# Interface edits in an antibody Fv directed at a bacterial lipoprotein

The starting design is an antibody Fv, with heavy (HC) and light (LC) variable domains, modelled against a bacterial lipoprotein.

Target sequence: MFTGVKVFSATKAKEREELGENVTRWLKSNSDLEIVDRVVCQSSDNEFHCYTLVLFYKHGKSEQAAPQS

Starting design: VH: EVQLLESGGGLVQPGGSLRLSCAASGFTVSSYVMSWVRQAPGKGLEWVSSIRGRSGKTYYADSVKGRFTISRDNSKNTLYLQMNSLRAEDTAVYYCARASKKSDKLGYPMAVWGQGTTVTVSS VL: QAVLTQPASLSASPGASASLTCTLRSGISVEFYSIYWYQQKPGSPPQYLLRYLDDSLKQQGSGVPSRFSGSKDASANAGILLISGLQSEDEADYYCMILYDDGHVFGGGTKLTVL

In silico complex, binder last:
Amino acid sequence: MFTGVKVFSATKAKEREELGENVTRWLKSNSDLEIVDRVVCQSSDNEFHCYTLVLFYKHGKSEQAAPQS
Amino acid sequence: EVQLLESGGGLVQPGGSLRLSCAASGFTVSSYVMSWVRQAPGKGLEWVSSIRGRSGKTYYADSVKGRFTISRDNSKNTLYLQMNSLRAEDTAVYYCARASKKSDKLGYPMAVWGQGTTVTVSS
Amino acid sequence: QAVLTQPASLSASPGASASLTCTLRSGISVEFYSIYWYQQKPGSPPQYLLRYLDDSLKQQGSGVPSRFSGSKDASANAGILLISGLQSEDEADYYCMILYDDGHVFGGGTKLTVL
Repeated sequence: MFTGVKVFSATKAKEREELGENVTRWLKSNSDLEIVDRVVCQSSDNEFHCYTLVLFYKHGKSEQAAPQS
Repeated sequence: EVQLLESGGGLVQPGGSLRLSCAASGFTVSSYVMSWVRQAPGKGLEWVSSIRGRSGKTYYADSVKGRFTISRDNSKNTLYLQMNSLRAEDTAVYYCARASKKSDKLGYPMAVWGQGTTVTVSS
Repeated sequence: QAVLTQPASLSASPGASASLTCTLRSGISVEFYSIYWYQQKPGSPPQYLLRYLDDSLKQQGSGVPSRFSGSKDASANAGILLISGLQSEDEADYYCMILYDDGHVFGGGTKLTVL
């Protein structure tokens, strides 16, 4: 089960070149999130190629400290 | 209850050394990302260093790399900051902080803080 | 240029709202970062308030009232802390923070005065 979604889209050549770096930057900055799935979609016409990456994630409770007393 | 108690602050001359301690209770230090954050008099917060719980990997702000070492003693449940080659600009209150959740991941906020210990570097 | 920039001070009336900004340096897009907010009252350590990444991930710190909320202004490349229904106890210094280059980077802080 997931609780959140992050969508990356790239339509222009420059955006496509930067897509991986941007995904990596997001993952590093939000490393406490568990990625539970991803979907990649693409569409093209004579002029544009659009890549869409969807990351499905959940946050919170992968582990909790045992009570200490 | 969860507590962090810093100690070891004091007056030291430039070029000197000082070791700060952060005694933890109510949780196991090696299970959390632990951090040092400092605040110069009248100034803002500056992150100094972090250590990951399980892996023990360490990270430092550029301003302290090569001079400060973060470490821990799991048998004493205590975090340390060894400060060498101290400068006047290191004068600050030093806070110990624990991440909000048990994890080796850096994304959890610093949610448990000690009261701080004061370091003054002056001749 | 500093990684995070906050205005030094802000004033607002009791019962009003305050909008505190945290602007990321050019070349660093706010879209990709969780913005963490901390409150500090004089003589006390900082207290974690909340984290905002987007509408799917908002995390309130333990005991932090719902009148504190986070958002982003993409056109300004900024994270925003909104405090509604201002009370006198909200007078404090407020810091934003991000994870950047495997470290924590704080903004310079904003002193909020409630008058």

All structures and binding outcomes described here are computed predictions, not measurements. Numbering is sequential along each chain, and binder residues are marked HC or LC.

The light chain lies against a target helix. LC Phe32 rests on target Phe8, Asn22 and Trp26, while LC Ser34 and LC Arg51 hydrogen-bond to Asn30, just beyond the helix. Salt bridges join LC Glu31 to target Lys6 and LC Arg51 to target Asp32, and CDR-H3 covers the target loop at Ser31 and Asp32.

## The end of the helix and the CDR-L2 edge

Mutant 1 carries LC Y36H, and its predicted consequence for complex formation is a loss. Neither side chain makes a lasting contact with the target. Elsewhere, LC Asp54 loses a hydrogen bond to target Tyr57 and LC Arg51 gains one to target His59, so the effect is presumably indirect. The starting design remains the running best.

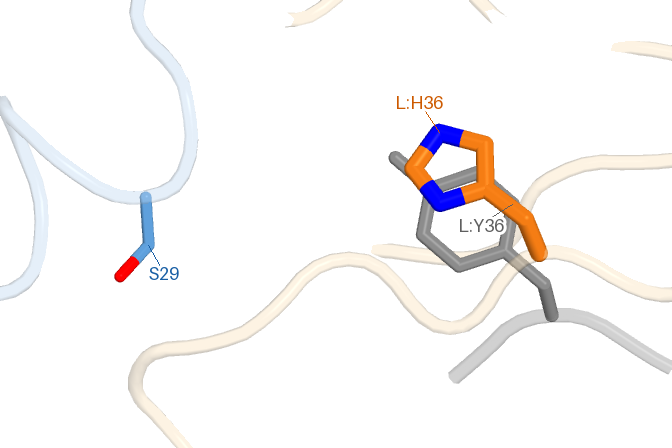
LC Y36H near target Ser29, with the old side chain in gray, the new one in orange and target residues in blue. These views use one predicted model apiece and draw its polar contacts as dashes; the description keeps to bonds found in a majority of the models.

For mutant 2, combining HC K105R, HC L106V and LC L53V, the computed binding outcome against the running best is a loss. Beforehand, HC Lys105 lies against target Ser31 and Asp32, HC Leu106 grazes Ser31, and LC Leu53 covers target Trp26 and Asn30. The mutant cannot be placed reliably, so its contacts offer no explanation, and the edits are dropped.

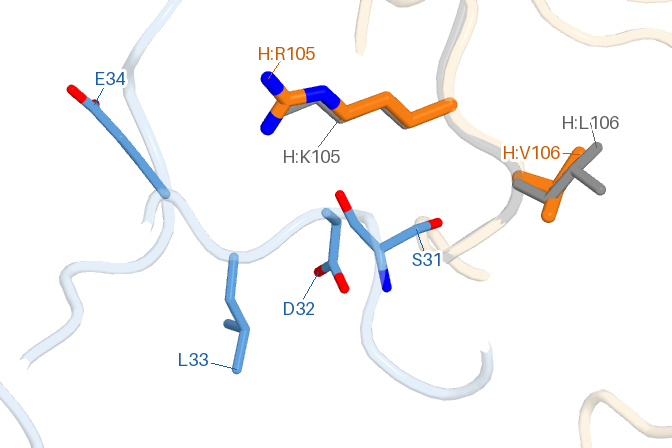
HC K105R and HC L106V, overlaid on the earlier design's pose, with target Ser31, Asp32, Leu33 and Glu34.

LC L57F, mutant 3, appears beneficial to predicted binding. The leucine reaches only target His59, whereas the phenylalanine, in a shifted pose, also meets Leu33 and Tyr57. A broad ring plausibly covers this aliphatic and aromatic patch better, outweighing the loss of the hydrogen bond from LC Asp54 to target Tyr57. This mutant becomes the running best.

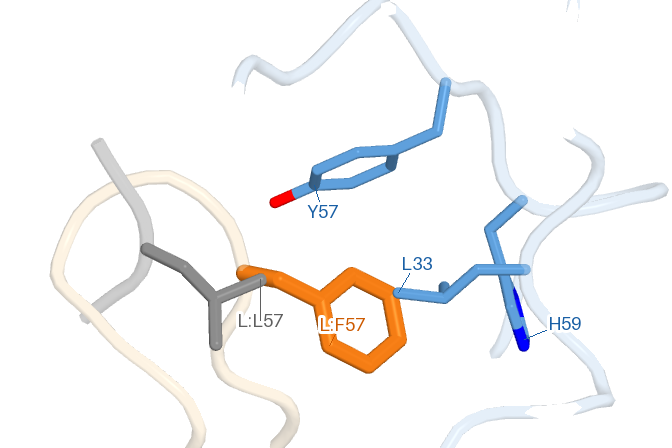
LC L57F with target Leu33, Tyr57 and His59.

## CDR-H3 and the target's C-terminal loop

Mutant 4 joins HC K101L, HC V112R and LC L53T, and the modelled consequence is a large loss. HC Leu101 contacts target Gly60, Lys61 and Glu63, where lysine only brushes Gly60, and HC Arg112 adds a salt bridge to Glu63. LC Thr53, however, hardly reaches target Trp26 and Asn30. The pose moves, and despite new backbone bonds to target Ser31 and Lys6, the Lys6 salt bridge and the bond from LC Phe32 to Asn30 disappear. A loosened light chain may outweigh the heavy-chain additions. None of the edits is kept.

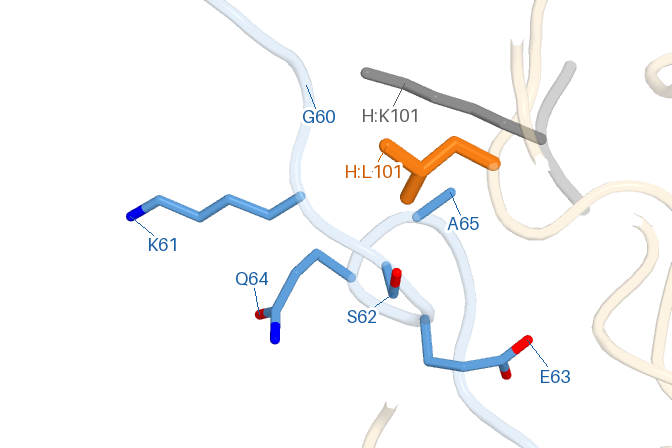
HC K101L with the target segment from Gly60 to Ala65.

The predicted outcome for mutant 5, with HC R52S, HC K101G and LC H104Y, is a gain over the running best. HC position 52 and LC position 104 make no steady target contact before or after, and HC Gly101 only skims target Glu63. That glutamate nevertheless acquires a salt bridge from HC Arg98, plus packing and a hydrogen bond from HC Tyr32. Meanwhile, HC Lys105 leaves target Asp32 and LC Arg51 loses its bond to target Asn30. Glycine may make room for the target loop, although no edit is tested alone. All three carry forward.

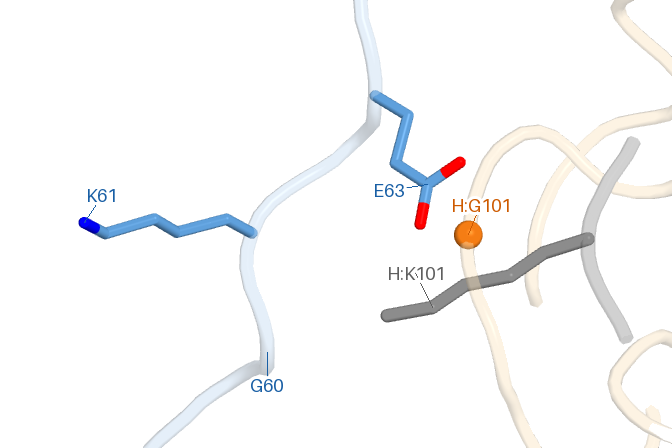
HC K101G with target Gly60, Lys61 and Glu63.

Together, HC Y108N, LC S56F and LC F57Y (mutant 6) appear detrimental to predicted binding. HC Tyr108 lies against target Asp32, His59 and Gly60 and hydrogen-bonds to the Gly60 backbone, while asparagine keeps only a glancing contact with Asp32. The edited LC positions retain their partners, but the Glu63 salt bridge and a bond from LC Gln59 to target His59 are lost. Removal of the HC ring is a likely contributor, and the running best stands.

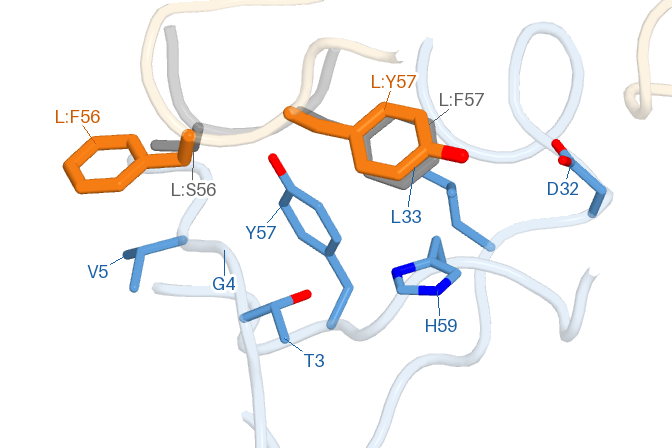
LC F57Y and LC S56F with target Thr3, Gly4, Val5, Asp32, Leu33, Tyr57 and His59.

Mutant 7, HC Y108F, makes essentially no difference to modelled complex formation. Phenylalanine preserves the packing on target Asp32, His59 and Gly60, and a backbone hydrogen bond to Asp32 appears as the bond to Gly60 goes. The ring thus seems to matter more than the hydroxyl. Tyrosine is retained.

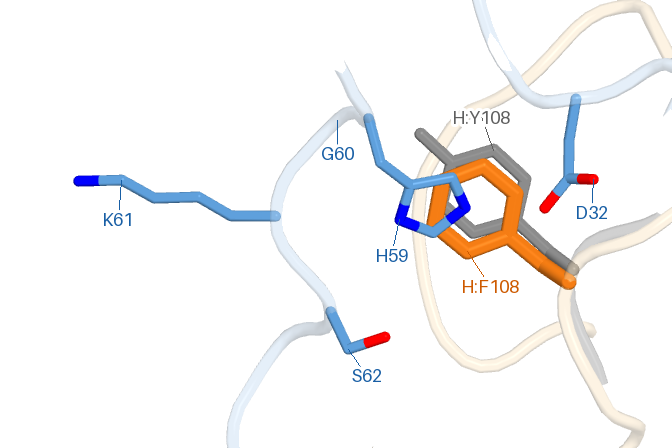
HC Y108F with target Asp32, His59, Gly60, Lys61 and Ser62.

For mutant 8, HC V112L, the computed comparison with the running best is about even. Valine lightly touches target Ala65 and Gln68, and leucine settles against Gln68. Packing so near the end of the target chain probably adds little, and valine stays.

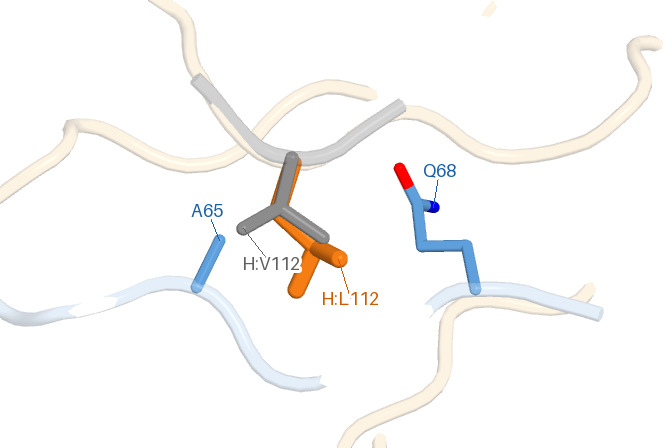
HC V112L with target Ala65 and Gln68.

## The helix face and its flanking loops

LC S34N, mutant 9, appears strongly detrimental to predicted binding. Serine hydrogen-bonds to target Asn30, and with asparagine no dependable pose emerges. Although an amide can also form hydrogen bonds, it may be too bulky for this site. The edit is discarded.

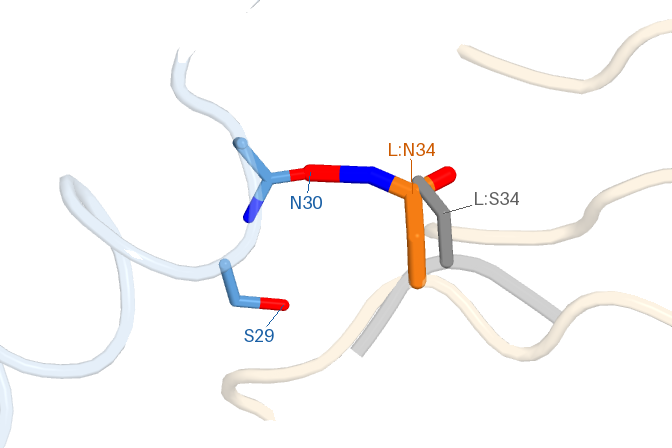
LC S34N with target Ser29 and Asn30.

Mutant 10 carries HC Y108S, LC F32W and LC S56D, and the expected consequence for the complex is a large loss. HC Ser108 makes a backbone bond to target Asp32 but lacks the ring's packing. LC Trp32 keeps target Asn22 and Arg25 while giving up Phe8 and Trp26, and LC Asp56 rests on target Gly4. HC Ser100 also loses its bonds to target Ser62 and Glu63. Disruption of two aromatic sites could explain the result, and the running best is unchanged.

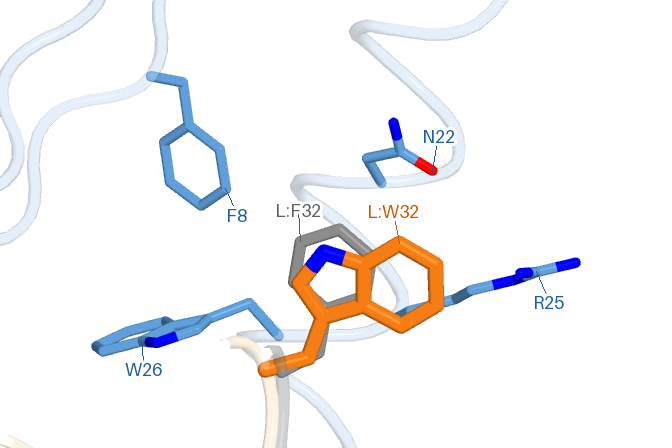
LC F32W with target Phe8, Asn22, Arg25 and Trp26.

Against the running best, the predicted outcome for HC G107H, HC V112S and LC R51L (mutant 11) is a large loss. The original HC residues have only marginal target contacts, whereas LC Arg51 pairs with target Asp32. No reliable pose is obtained. Leucine cannot supply that charge pairing, and histidine might crowd CDR-H3, but the causes cannot be separated. The edits are set aside.

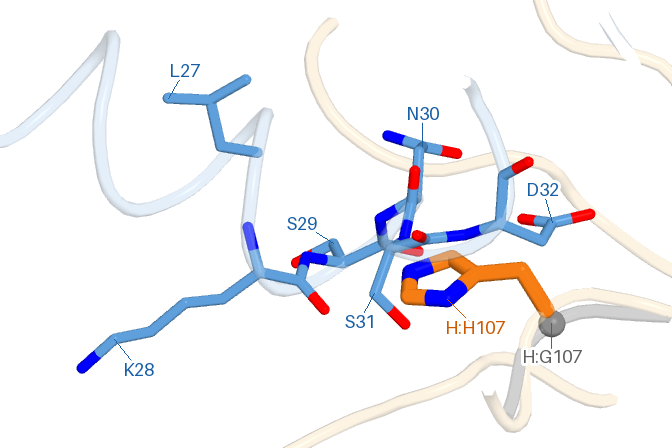
HC G107H, overlaid on the earlier design's pose, with the target segment from Leu27 to Asp32.

LC L99I, mutant 12, appears detrimental to modelled binding. Leucine sits against target Ser29, which isoleucine scarcely reaches. Moving the branch toward the backbone probably draws bulk away from the end of the helix, and leucine is kept.

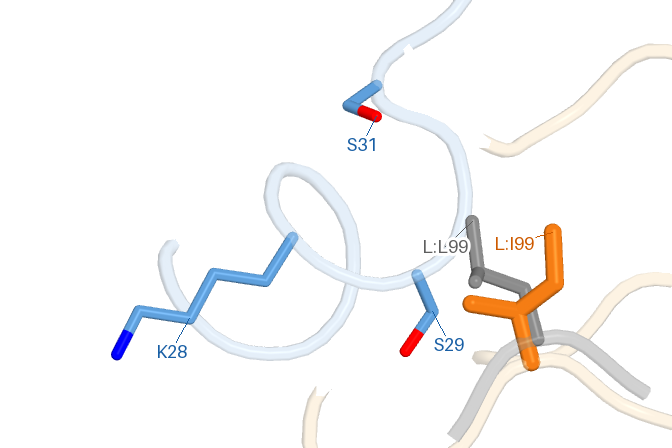
LC L99I with target Lys28, Ser29 and Ser31.

Mutant 13 combines HC S100N, LC F32Y and LC Y100H, and its predicted consequence for complex formation is a gain. LC Tyr32 retains the packing on target Phe8, Asn22, Arg25 and Trp26 and adds a hydrogen bond to Asn22. HC Asn100 keeps the backbone pairing with target Glu63 but loses serine's bond to Ser62, and LC position 100 has no persistent target contact in either form. The added hydroxyl is a plausible, though unisolated, source of the gain. This mutant becomes the running best.

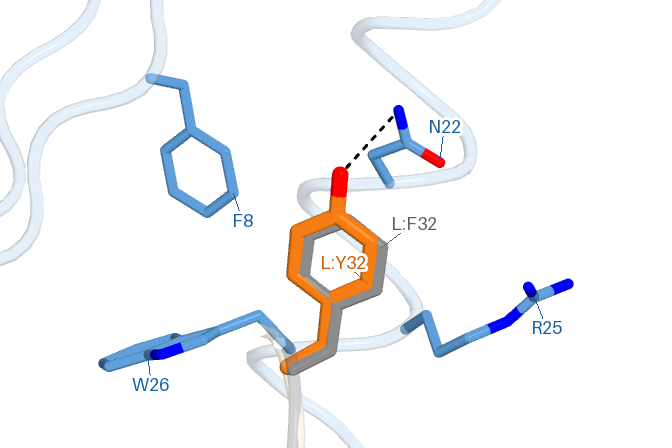
LC F32Y with target Phe8, Asn22, Arg25 and Trp26.

For mutant 14, with HC G101L, LC S34T and LC L99I, the computed outcome relative to the running best is a large loss. The edits alter the glycine beside target Lys61 and Glu63, the serine bonded to Asn30 and the leucine against Ser29, and the resulting pose is too uncertain to interpret. LC L99I is unfavorable alone, and added bulk at the other two positions may deepen the loss. None carries forward.

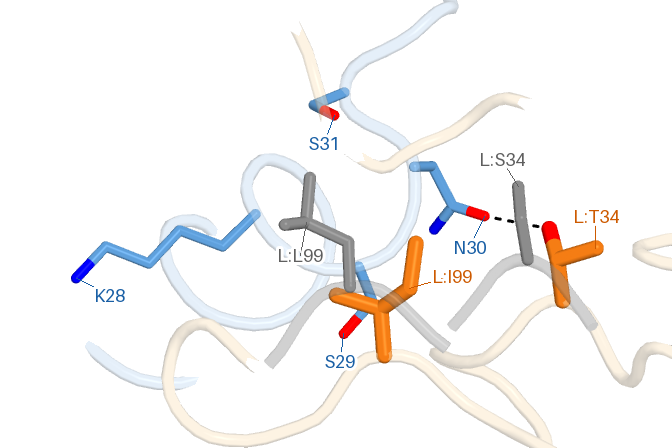
LC L99I and LC S34T with target Lys28, Ser29, Asn30 and Ser31.

HC R98G, LC Y32M and LC S56A (mutant 15) appear strongly detrimental to predicted binding. Glycine removes the salt bridge to target Glu63, and in a shifted pose HC Tyr32 and HC Asn100 also release that residue. LC Met32 loses the contact with target Arg25 and the bond to Asn22, while LC Ala56 remains peripheral. New heavy-chain contacts with target Ala65 and Pro67 apparently fail to compensate, and the edits are not kept.

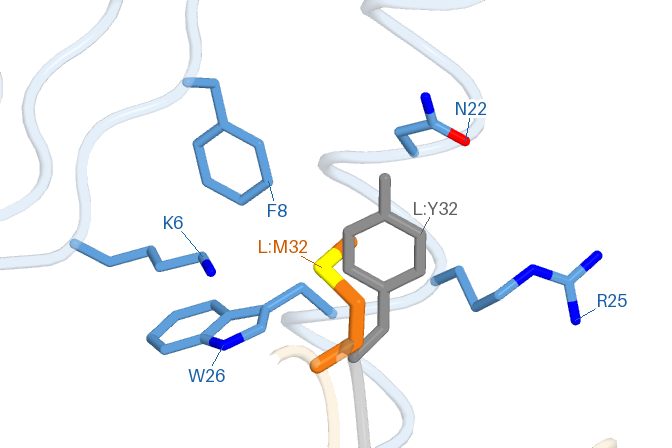
LC Y32M with target Lys6, Phe8, Asn22, Arg25 and Trp26.

## The interface as a whole

The best design overall is mutant 13, predicted to bind far better than the start and modelled with a confident interface. It carries HC R52S, S100N and K101G, with LC F32Y, L57F, Y100H and H104Y.

Final design: VH: EVQLLESGGGLVQPGGSLRLSCAASGFTVSSYVMSWVRQAPGKGLEWVSSISGRSGKTYYADSVKGRFTISRDNSKNTLYLQMNSLRAEDTAVYYCARANGKSDKLGYPMAVWGQGTTVTVSS VL: QAVLTQPASLSASPGASASLTCTLRSGISVEYYSIYWYQQKPGSPPQYLLRYLDDSFKQQGSGVPSRFSGSKDASANAGILLISGLQSEDEADYYCMILHDDGYVFGGGTKLTVL

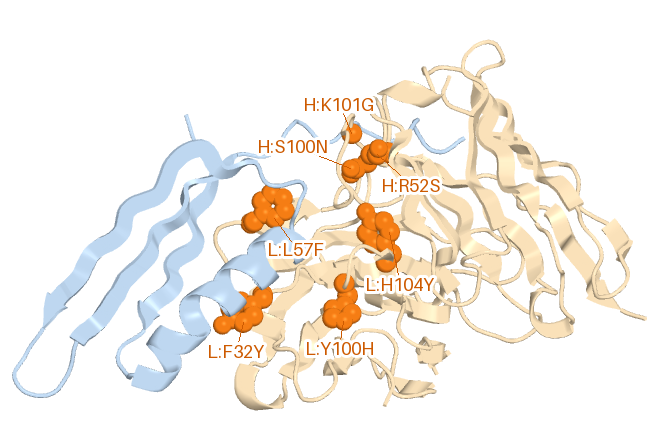
The whole final complex, with the target in pale blue, the binder in pale orange and side chains that differ from the start as orange spheres.

The predictions favor aromatic rings at three sites: LC Tyr32 against target Phe8 and the helix, LC Phe57 over target Leu33, Tyr57 and His59, and tyrosine or phenylalanine at HC position 108 beside target Asp32 and His59. They also favor arginine opposite two target carboxylates, with LC Arg51 at Asp32 and HC Arg98 at Glu63, the latter supported by HC Tyr32 and the backbone at HC position 100. Around the end of the helix, the preferred residues are a small serine at LC position 34 and leucines at LC positions 53 and 99. Glycine at HC position 101 accompanies the favored arrangement around target Glu63.

Single edits argue against asparagine at LC position 34 and isoleucine at LC position 99. Combined edits suggest, less directly, avoiding small polar residues at HC position 108, tryptophan or methionine at LC position 32, shorter branched residues at LC position 53, and removal of either arginine. Extra contacts at the tip of the target's tail bring no evident benefit in these predictions.